User: What surface does this nanobody cover on its target, the head decoration protein from Inquilinus?

Target: MAHAQYSITPITGVDVLQAPSTVLGDFRGVKPATKVTGSNGVSYILALASANIAADTAIIVTAGTGSAAAGAGNYKTKVGEAVTTGQYFWAIGAAT

Starting nanobody: EVQLVESGGGVVQPGGSLRLSCVASRIISDDDYLAWYRQTPGNQRDWLATIMEDGFIIYADSVKGRFTVSRDNAKNTVYLQMNSLRPEDTALYYCRDQSRGYWGQGTLVTVSS

Co-folded model of the target and the binder:
């Protein structure tokens, strides 16, 4: 099975599969609202949940801060990855 | 490592206001994400708000409109202004360095008649 590399290229060491965490340092110096493209060509954004968000749920991410809540936006929580209020997480680009 | 010291807790009547302070042991920089949490007995610590680089503040939806965070960089201090307090706001309130995961010791707020 081919497995896409999940760190951003050209930023070595960022793991876009990093589990949600309340500690921003777990994201290797990446700041909220930072957009990256994974080695699989998919866009990601580092977000901070302002409310609980179920897995695989469309979200609106506030430009400049990365604050996120469920809503009709350009990103979503990953399949299998619900997030709770106050967690930082990598959101995955959703179809427009 | 940063040490964080909360103060300003006390007993207040419902509908009242209280301002908490969190003093950091070193200069707060634009890489420091400082946050307020609270904890009731038997529950996990709940995130309330984070003040980010540039001074932008993100609030948990549950406290938006009632709680206000501000920062005074000259004093290495972050504040939590709590208005329209309710008995369910009774908790131990913590300041946290979200960048590194360090917690303060907490300050107790009791909202009671």
């Amino acid at each position: 099975m081919a497995h896409a590399q999940y760190s951003i290229t050209p930023i070595t060491g960022v793991d876009v599969l990093q589990a949600p965490s309340t500690v921003l340092g777990d994201f290797r110096g990446v700041k909220p609202a930072t957009k990256v493209t994974g080695s699989n060509g998919v866009s990601y954004i580092l977000a901070l949940a302002s409310a609980n968000i179920a897995a695989d749920t469309a979200i609106i991410v506030t430009a400049g801060t990365g604050s996120a809540a469920a809503g009709a936006g350009n990103y979503k929580t990953k399949v299998g990855e619900a997030v709770t209020t106050g967690q930082y997480f990598w959101a995955i680009g959703a179809a427009t | 490592e940063v040490q964080l010291v909360e103060s300003g807790g006390g007993v207040v009547q419902p509908g009242g206001s209280l301002r908490l302070s969190c003093v950091a042991s070193r200069i707060i920089s634009d890489d420091d994400y400082l946050a307020w949490y609270r904890q009731t007995p038997g529950n996990q610590r709940d995130w309330l708000a984070t003040i980010m680089e540039d001074g932008f503040i993100i609030y948990a939806d549950s406290v938006k409109g009632r709680f206000t965070v501000s920062r005074d960089n000259a004093k290495n201090t972050v504040y939590l202004q709590m208005n329209s307090l309710r008995p369910e706001d009774t908790a131990l309130y913590y300041c946290r360095d979200q960048s590194r995961g360090y917690w303060g010791q907490g300050t107790l707020v009791t909202v009671s008649s």

Expert: It covers the target's T22 to G25, loop residues K31, P32, S50 and T65, and strand residues including L48, S67 and Y88. Numbering is sequential along each chain, with no antibody scheme. All structures and binding effects here come from computer prediction, not laboratory measurement.

User: If Q98->Y were made in the binder's CDR3, would binding suffer?

Expert: Yes, predicted binding suffers greatly. Q98 hydrogen-bonds to and rests against the target's Y88, while its backbone pairs with L24. With tyrosine, no reliable pose emerges; the ring may be too bulky for this spot.

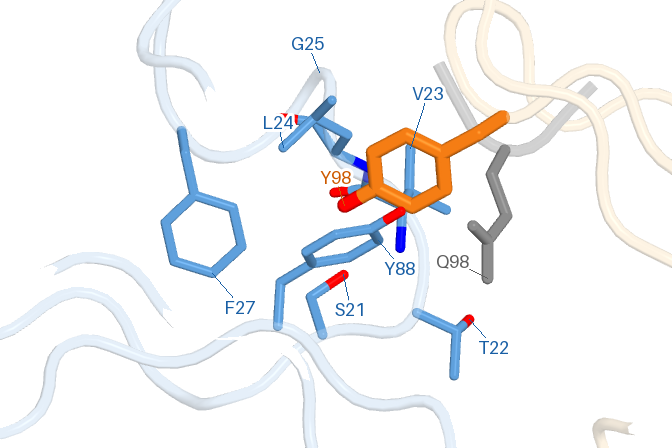
Q98->Y overlaid on the parent's pose near the target's L24 and Y88, with the old side chain gray, the new orange and target residues blue. These views use one predicted model apiece and draw its polar contacts as dashes; some don't hold up in repeat predictions, and the text doesn't count them.

User: Does T50->F + Q98->Y make it a weaker binder?

Expert: Yes, far weaker in the prediction. The binder's T50, in CDR2, only grazes the target's L48 and Y88. The variant has no dependable pose, but neither does Q98->Y alone, so phenylalanine's effect is unknown.

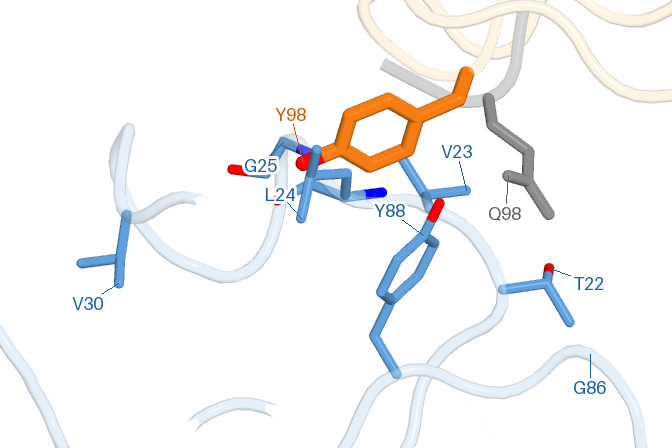
Q98->Y in the double variant, overlaid on the parent's pose near the target's L24, G86 and Y88.

User: Does Y33->K + T50->R bind less or more avidly than the parent sequence?

Expert: Much less avidly, as modelled. Y33, in CDR1, lies against the target's L24 and P32. Two positive charges may suit this largely nonpolar patch poorly, though there is no trustworthy pose to confirm it.

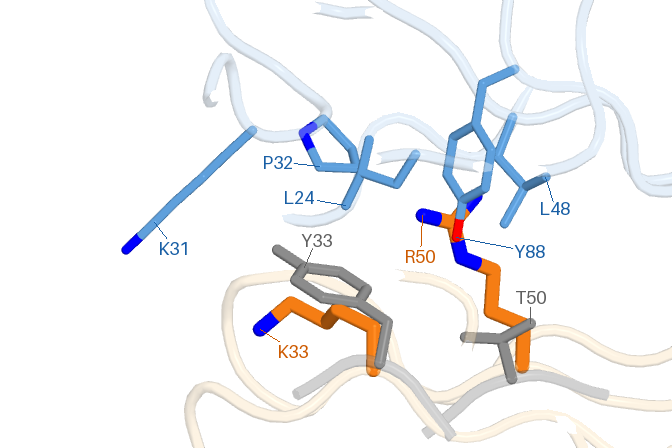
Y33->K + T50->R overlaid on the parent's pose near the target's L24, P32, L48 and Y88.

User: Would binding suffer with I58->Q + Q98->L?

Expert: Yes, a large loss is predicted. I58, in CDR2, packs against the target's L48, T65 and S67. Glutamine makes that position polar, while leucine cannot keep Q98's hydrogen bond to Y88. Either could explain why the pose becomes uncertain.

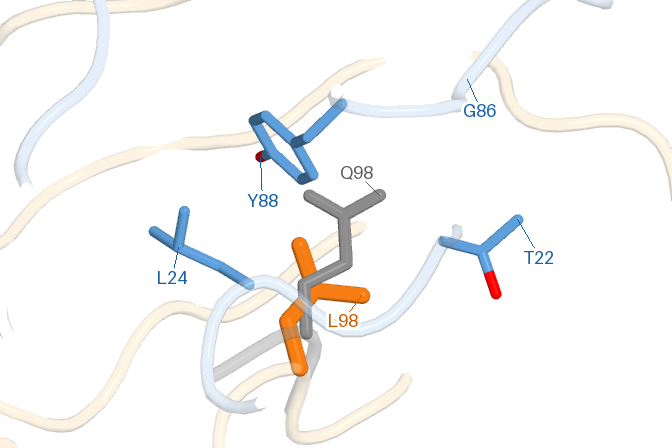
Q98->L beside the target's T22, L24 and Y88.

User: Does R96->Q weaken binding?

Expert: Yes, it is predicted to. R96, in CDR3, hydrogen-bonds to the side chain and backbone of the target's T22; the shorter glutamine only brushes T22 and V23. The binder's Q98 picks up a bond to T22's backbone, but its S99 loses one to G25. Arginine's reach seems useful.

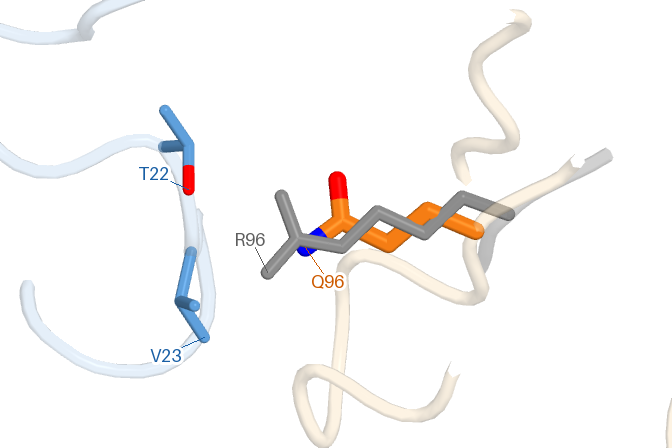
R96->Q beside the target's T22 and V23.

User: Is binding less or more avid with G101->R?

Expert: Less avid, by prediction. At this CDR3 position glycine hardly meets the target's V23, whereas arginine packs against it and forms a salt bridge with D26. However, the binder's R96 and S99 lose their bonds to the backbones of T22 and G25, which apparently outweighs the gain.

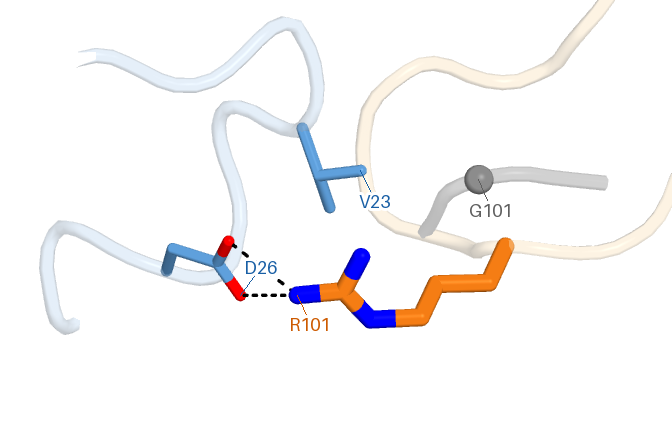
G101->R beside the target's V23 and D26.

User: If M52->V + E53->D were made, would binding suffer?

Expert: No, predicted binding improves, and this becomes the parent sequence. In CDR2, M52 touches the target's P32 and T65, and E53 forms a salt bridge with K31. Neither shorter replacement keeps a steady contact, although the binder's framework D61 now touches A51. The contacts do not readily explain the gain, and neither substitution can be credited alone.

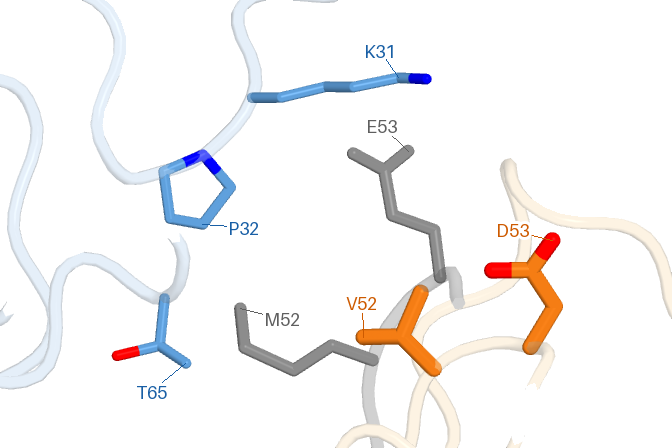
M52->V + E53->D near the target's K31, P32 and T65.

User: Does T50->M + R96->Q make the binder weaker?

Expert: Yes, much weaker in the model, with no reliable pose. R96->Q already costs hydrogen bonds to the target's T22 in the earlier parent. Methionine may add crowding near L48 and Y88, but its share is unresolved.

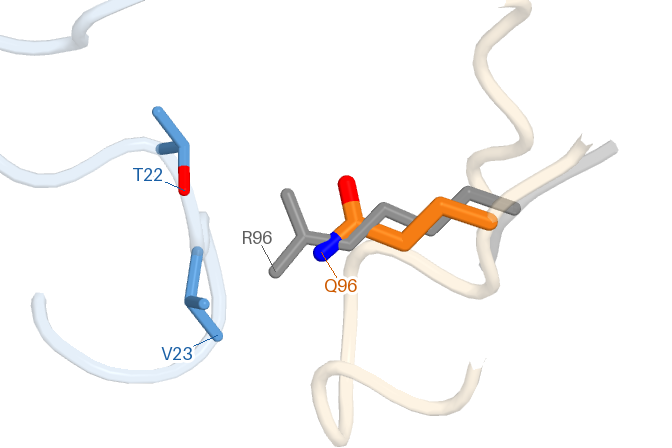
R96->Q in the double variant, beside the target's T22 and V23.

User: Does D54->E + S99->Y bind less or more avidly than the parent sequence?

Expert: More avidly, as predicted, so both substitutions carry forward. In CDR3, Y99 retains serine's backbone bond to the target's G25 and adds packing against L24 and G25. CDR2 position 54 has no steady contact before or after. The ring is thus the likelier contributor, though it is not tested alone.

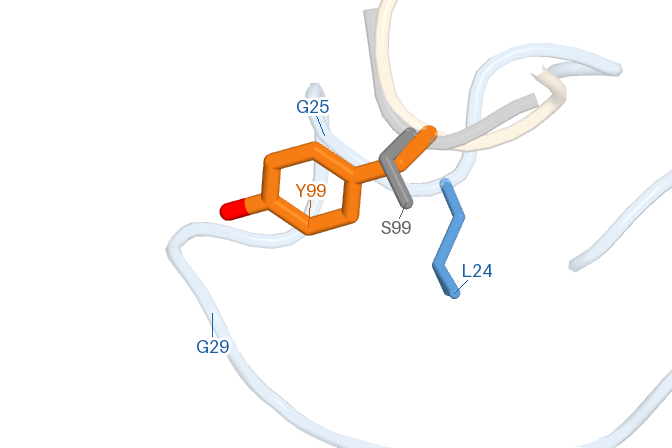
S99->Y beside the target's L24, G25 and G29.

User: Would V52->Q hurt binding?

Expert: No, computed binding holds about steady, and the parent keeps valine. Neither side chain consistently touches the target, which probably explains the tolerance. A salt bridge from the binder's D31 to the target's K31 disappears at little apparent cost.

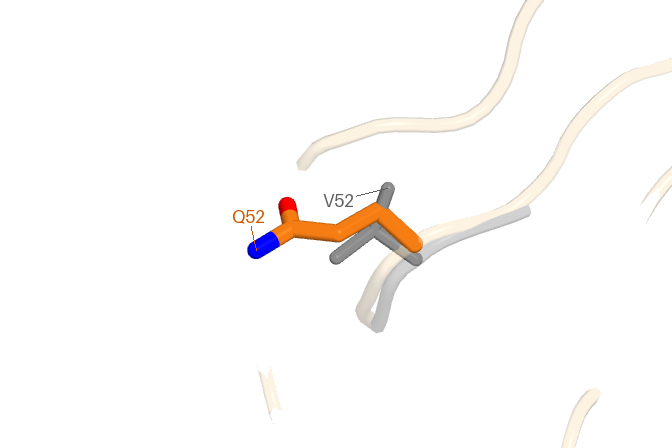
V52->Q, with no target residue close enough to be drawn.

User: Is the Y99->R + G101->I variant a weaker binder?

Expert: Yes, it is expected to be far weaker. Y99's packing on the target's L24 and G25 vanishes, along with its backbone bond, and I101 loses even glycine's light touch on V23. Either substitution may pull CDR3 away from this stretch.

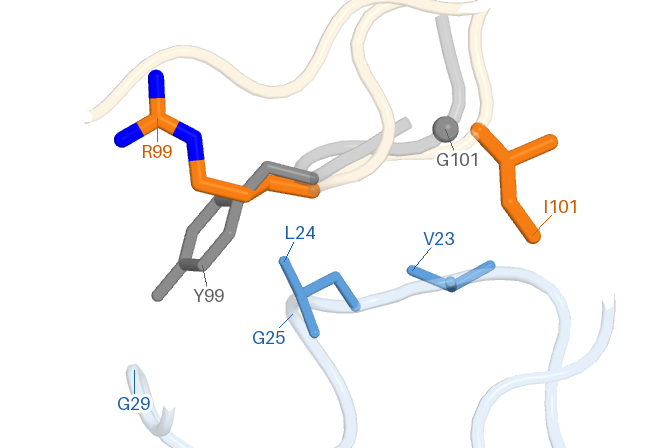
Y99->R + G101->I near the target's V23, L24 and G25.

User: Is binding less or more avid with F56->K + Q98->L?

Expert: Far less avid in the prediction, with no dependable pose. The parent's F56, in CDR2, rests on the target's P32 and T65. Lysine trades that ring for a flexible, charged chain, and leucine again removes the side-chain bond to Y88. Their effects cannot be separated.

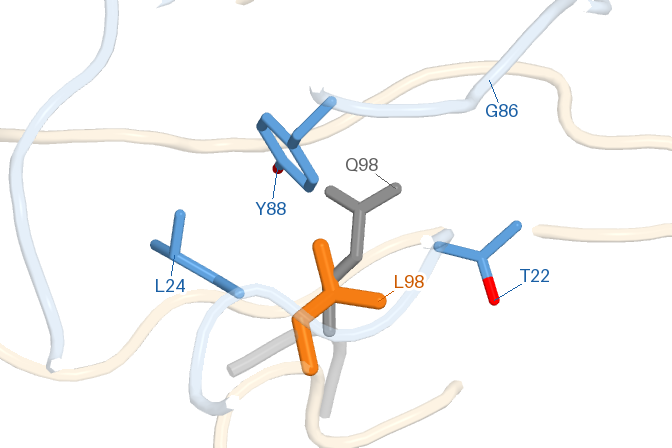
Q98->L in the variant with F56->K, beside the target's T22, L24 and Y88.

User: If Y33->I were made, would binding suffer?

Expert: Yes, modelled binding drops sharply. Isoleucine keeps contact with the target's L24 but touches K31 instead of P32, and the binder's F56 loses P32 too. New packing by the binder's W47, T50 and Y99, on S50, L48 and G29 respectively, does not compensate. Hydrophobicity alone seems insufficient here.

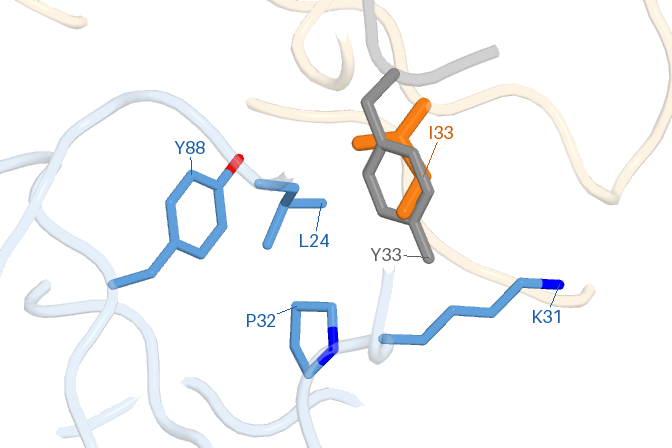
Y33->I beside the target's L24, K31 and P32.

User: Does Y33->R + F56->A weaken binding?

Expert: Yes, predicted binding is weaker. R33 still meets the target's L24 and A56 just grazes T65, but neither covers P32. The binder gains a salt bridge from D53 to K31, plus packing of V52 on T65 and W47 on S50. These may explain why the loss is milder than with Y33->I.

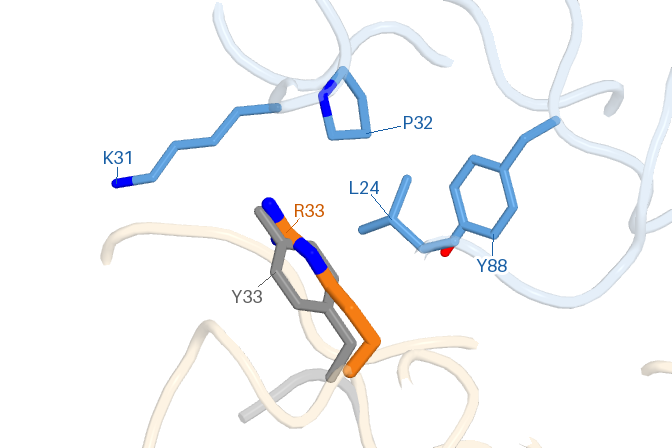
Y33->R near the target's L24, K31 and P32.

User: Does I58->V bind less or more avidly than the parent sequence?

Expert: More avidly, according to the model, and valine is kept. It packs against the same target residues, L48, T65 and S67. Being one carbon smaller, it may fit more comfortably, but the contacts do not show why it does better.

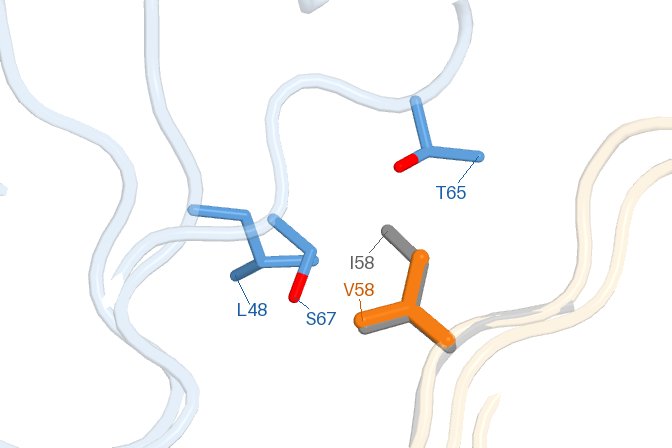
I58->V against the target's L48, T65 and S67.

User: Would binding suffer with Q98->I + Y99->T?

Expert: Yes, the predicted loss is large, and no reliable pose remains. Isoleucine cannot reproduce glutamine's hydrogen bond to the target's Y88, and threonine lacks the ring that covers L24 and G25. Both branch close to the backbone, which might also disturb its pairing with the target.

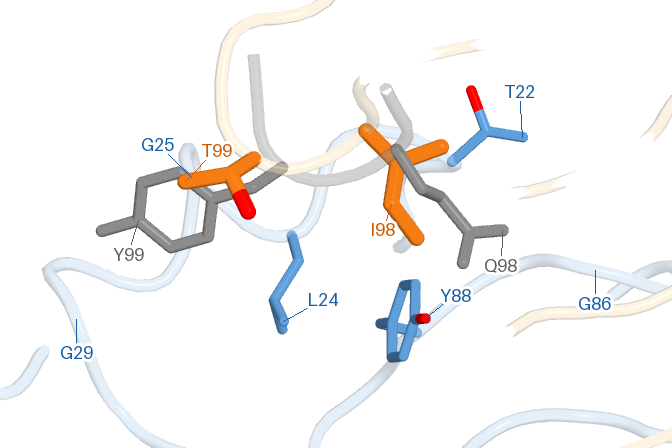
Q98->I + Y99->T near the target's L24, G25 and Y88.

User: Which design is best overall?

Expert: The one carrying M52->V + E53->D + D54->E + I58->V + S99->Y. It is predicted to bind far better than the starting nanobody, with a confidently modelled interface.

Final sequence: EVQLVESGGGVVQPGGSLRLSCVASRIISDDDYLAWYRQTPGNQRDWLATIVDEGFIVYADSVKGRFTVSRDNAKNTVYLQMNSLRPEDTALYYCRDQYRGYWGQGTLVTVSS

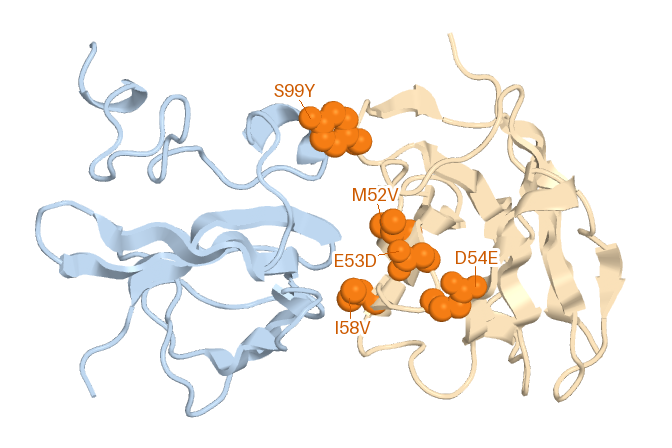
The final complex, with the target pale blue, the binder pale orange and side chains that differ from the start as orange spheres.

User: What does this target want from a binder?

Expert: The predictions favor a CDR3 hydrogen-bonded along the target's T22 to G25: a long R96 reaching T22, a polar Q98 meeting L24's backbone and Y88, and an aromatic Y99 covering L24 and G25. They also favor Y33 over L24 and P32, probably F56 over P32 and T65, and a compact, nonpolar V58 against L48. In the framework, W47 packs on L48, T85 and G86, and D61 hydrogen-bonds to the target's S50, though neither is varied. Binder position 52 accepts valine or glutamine.

The predictions argue against replacing Q98 with aromatic or aliphatic residues, shortening R96, removing Y33's ring or enlarging G101. Bigger residues at the binder's T50 appear only alongside other substitutions, always in poor variants. An added salt bridge does not seem worth losing CDR3's hydrogen bonds to the target's backbone.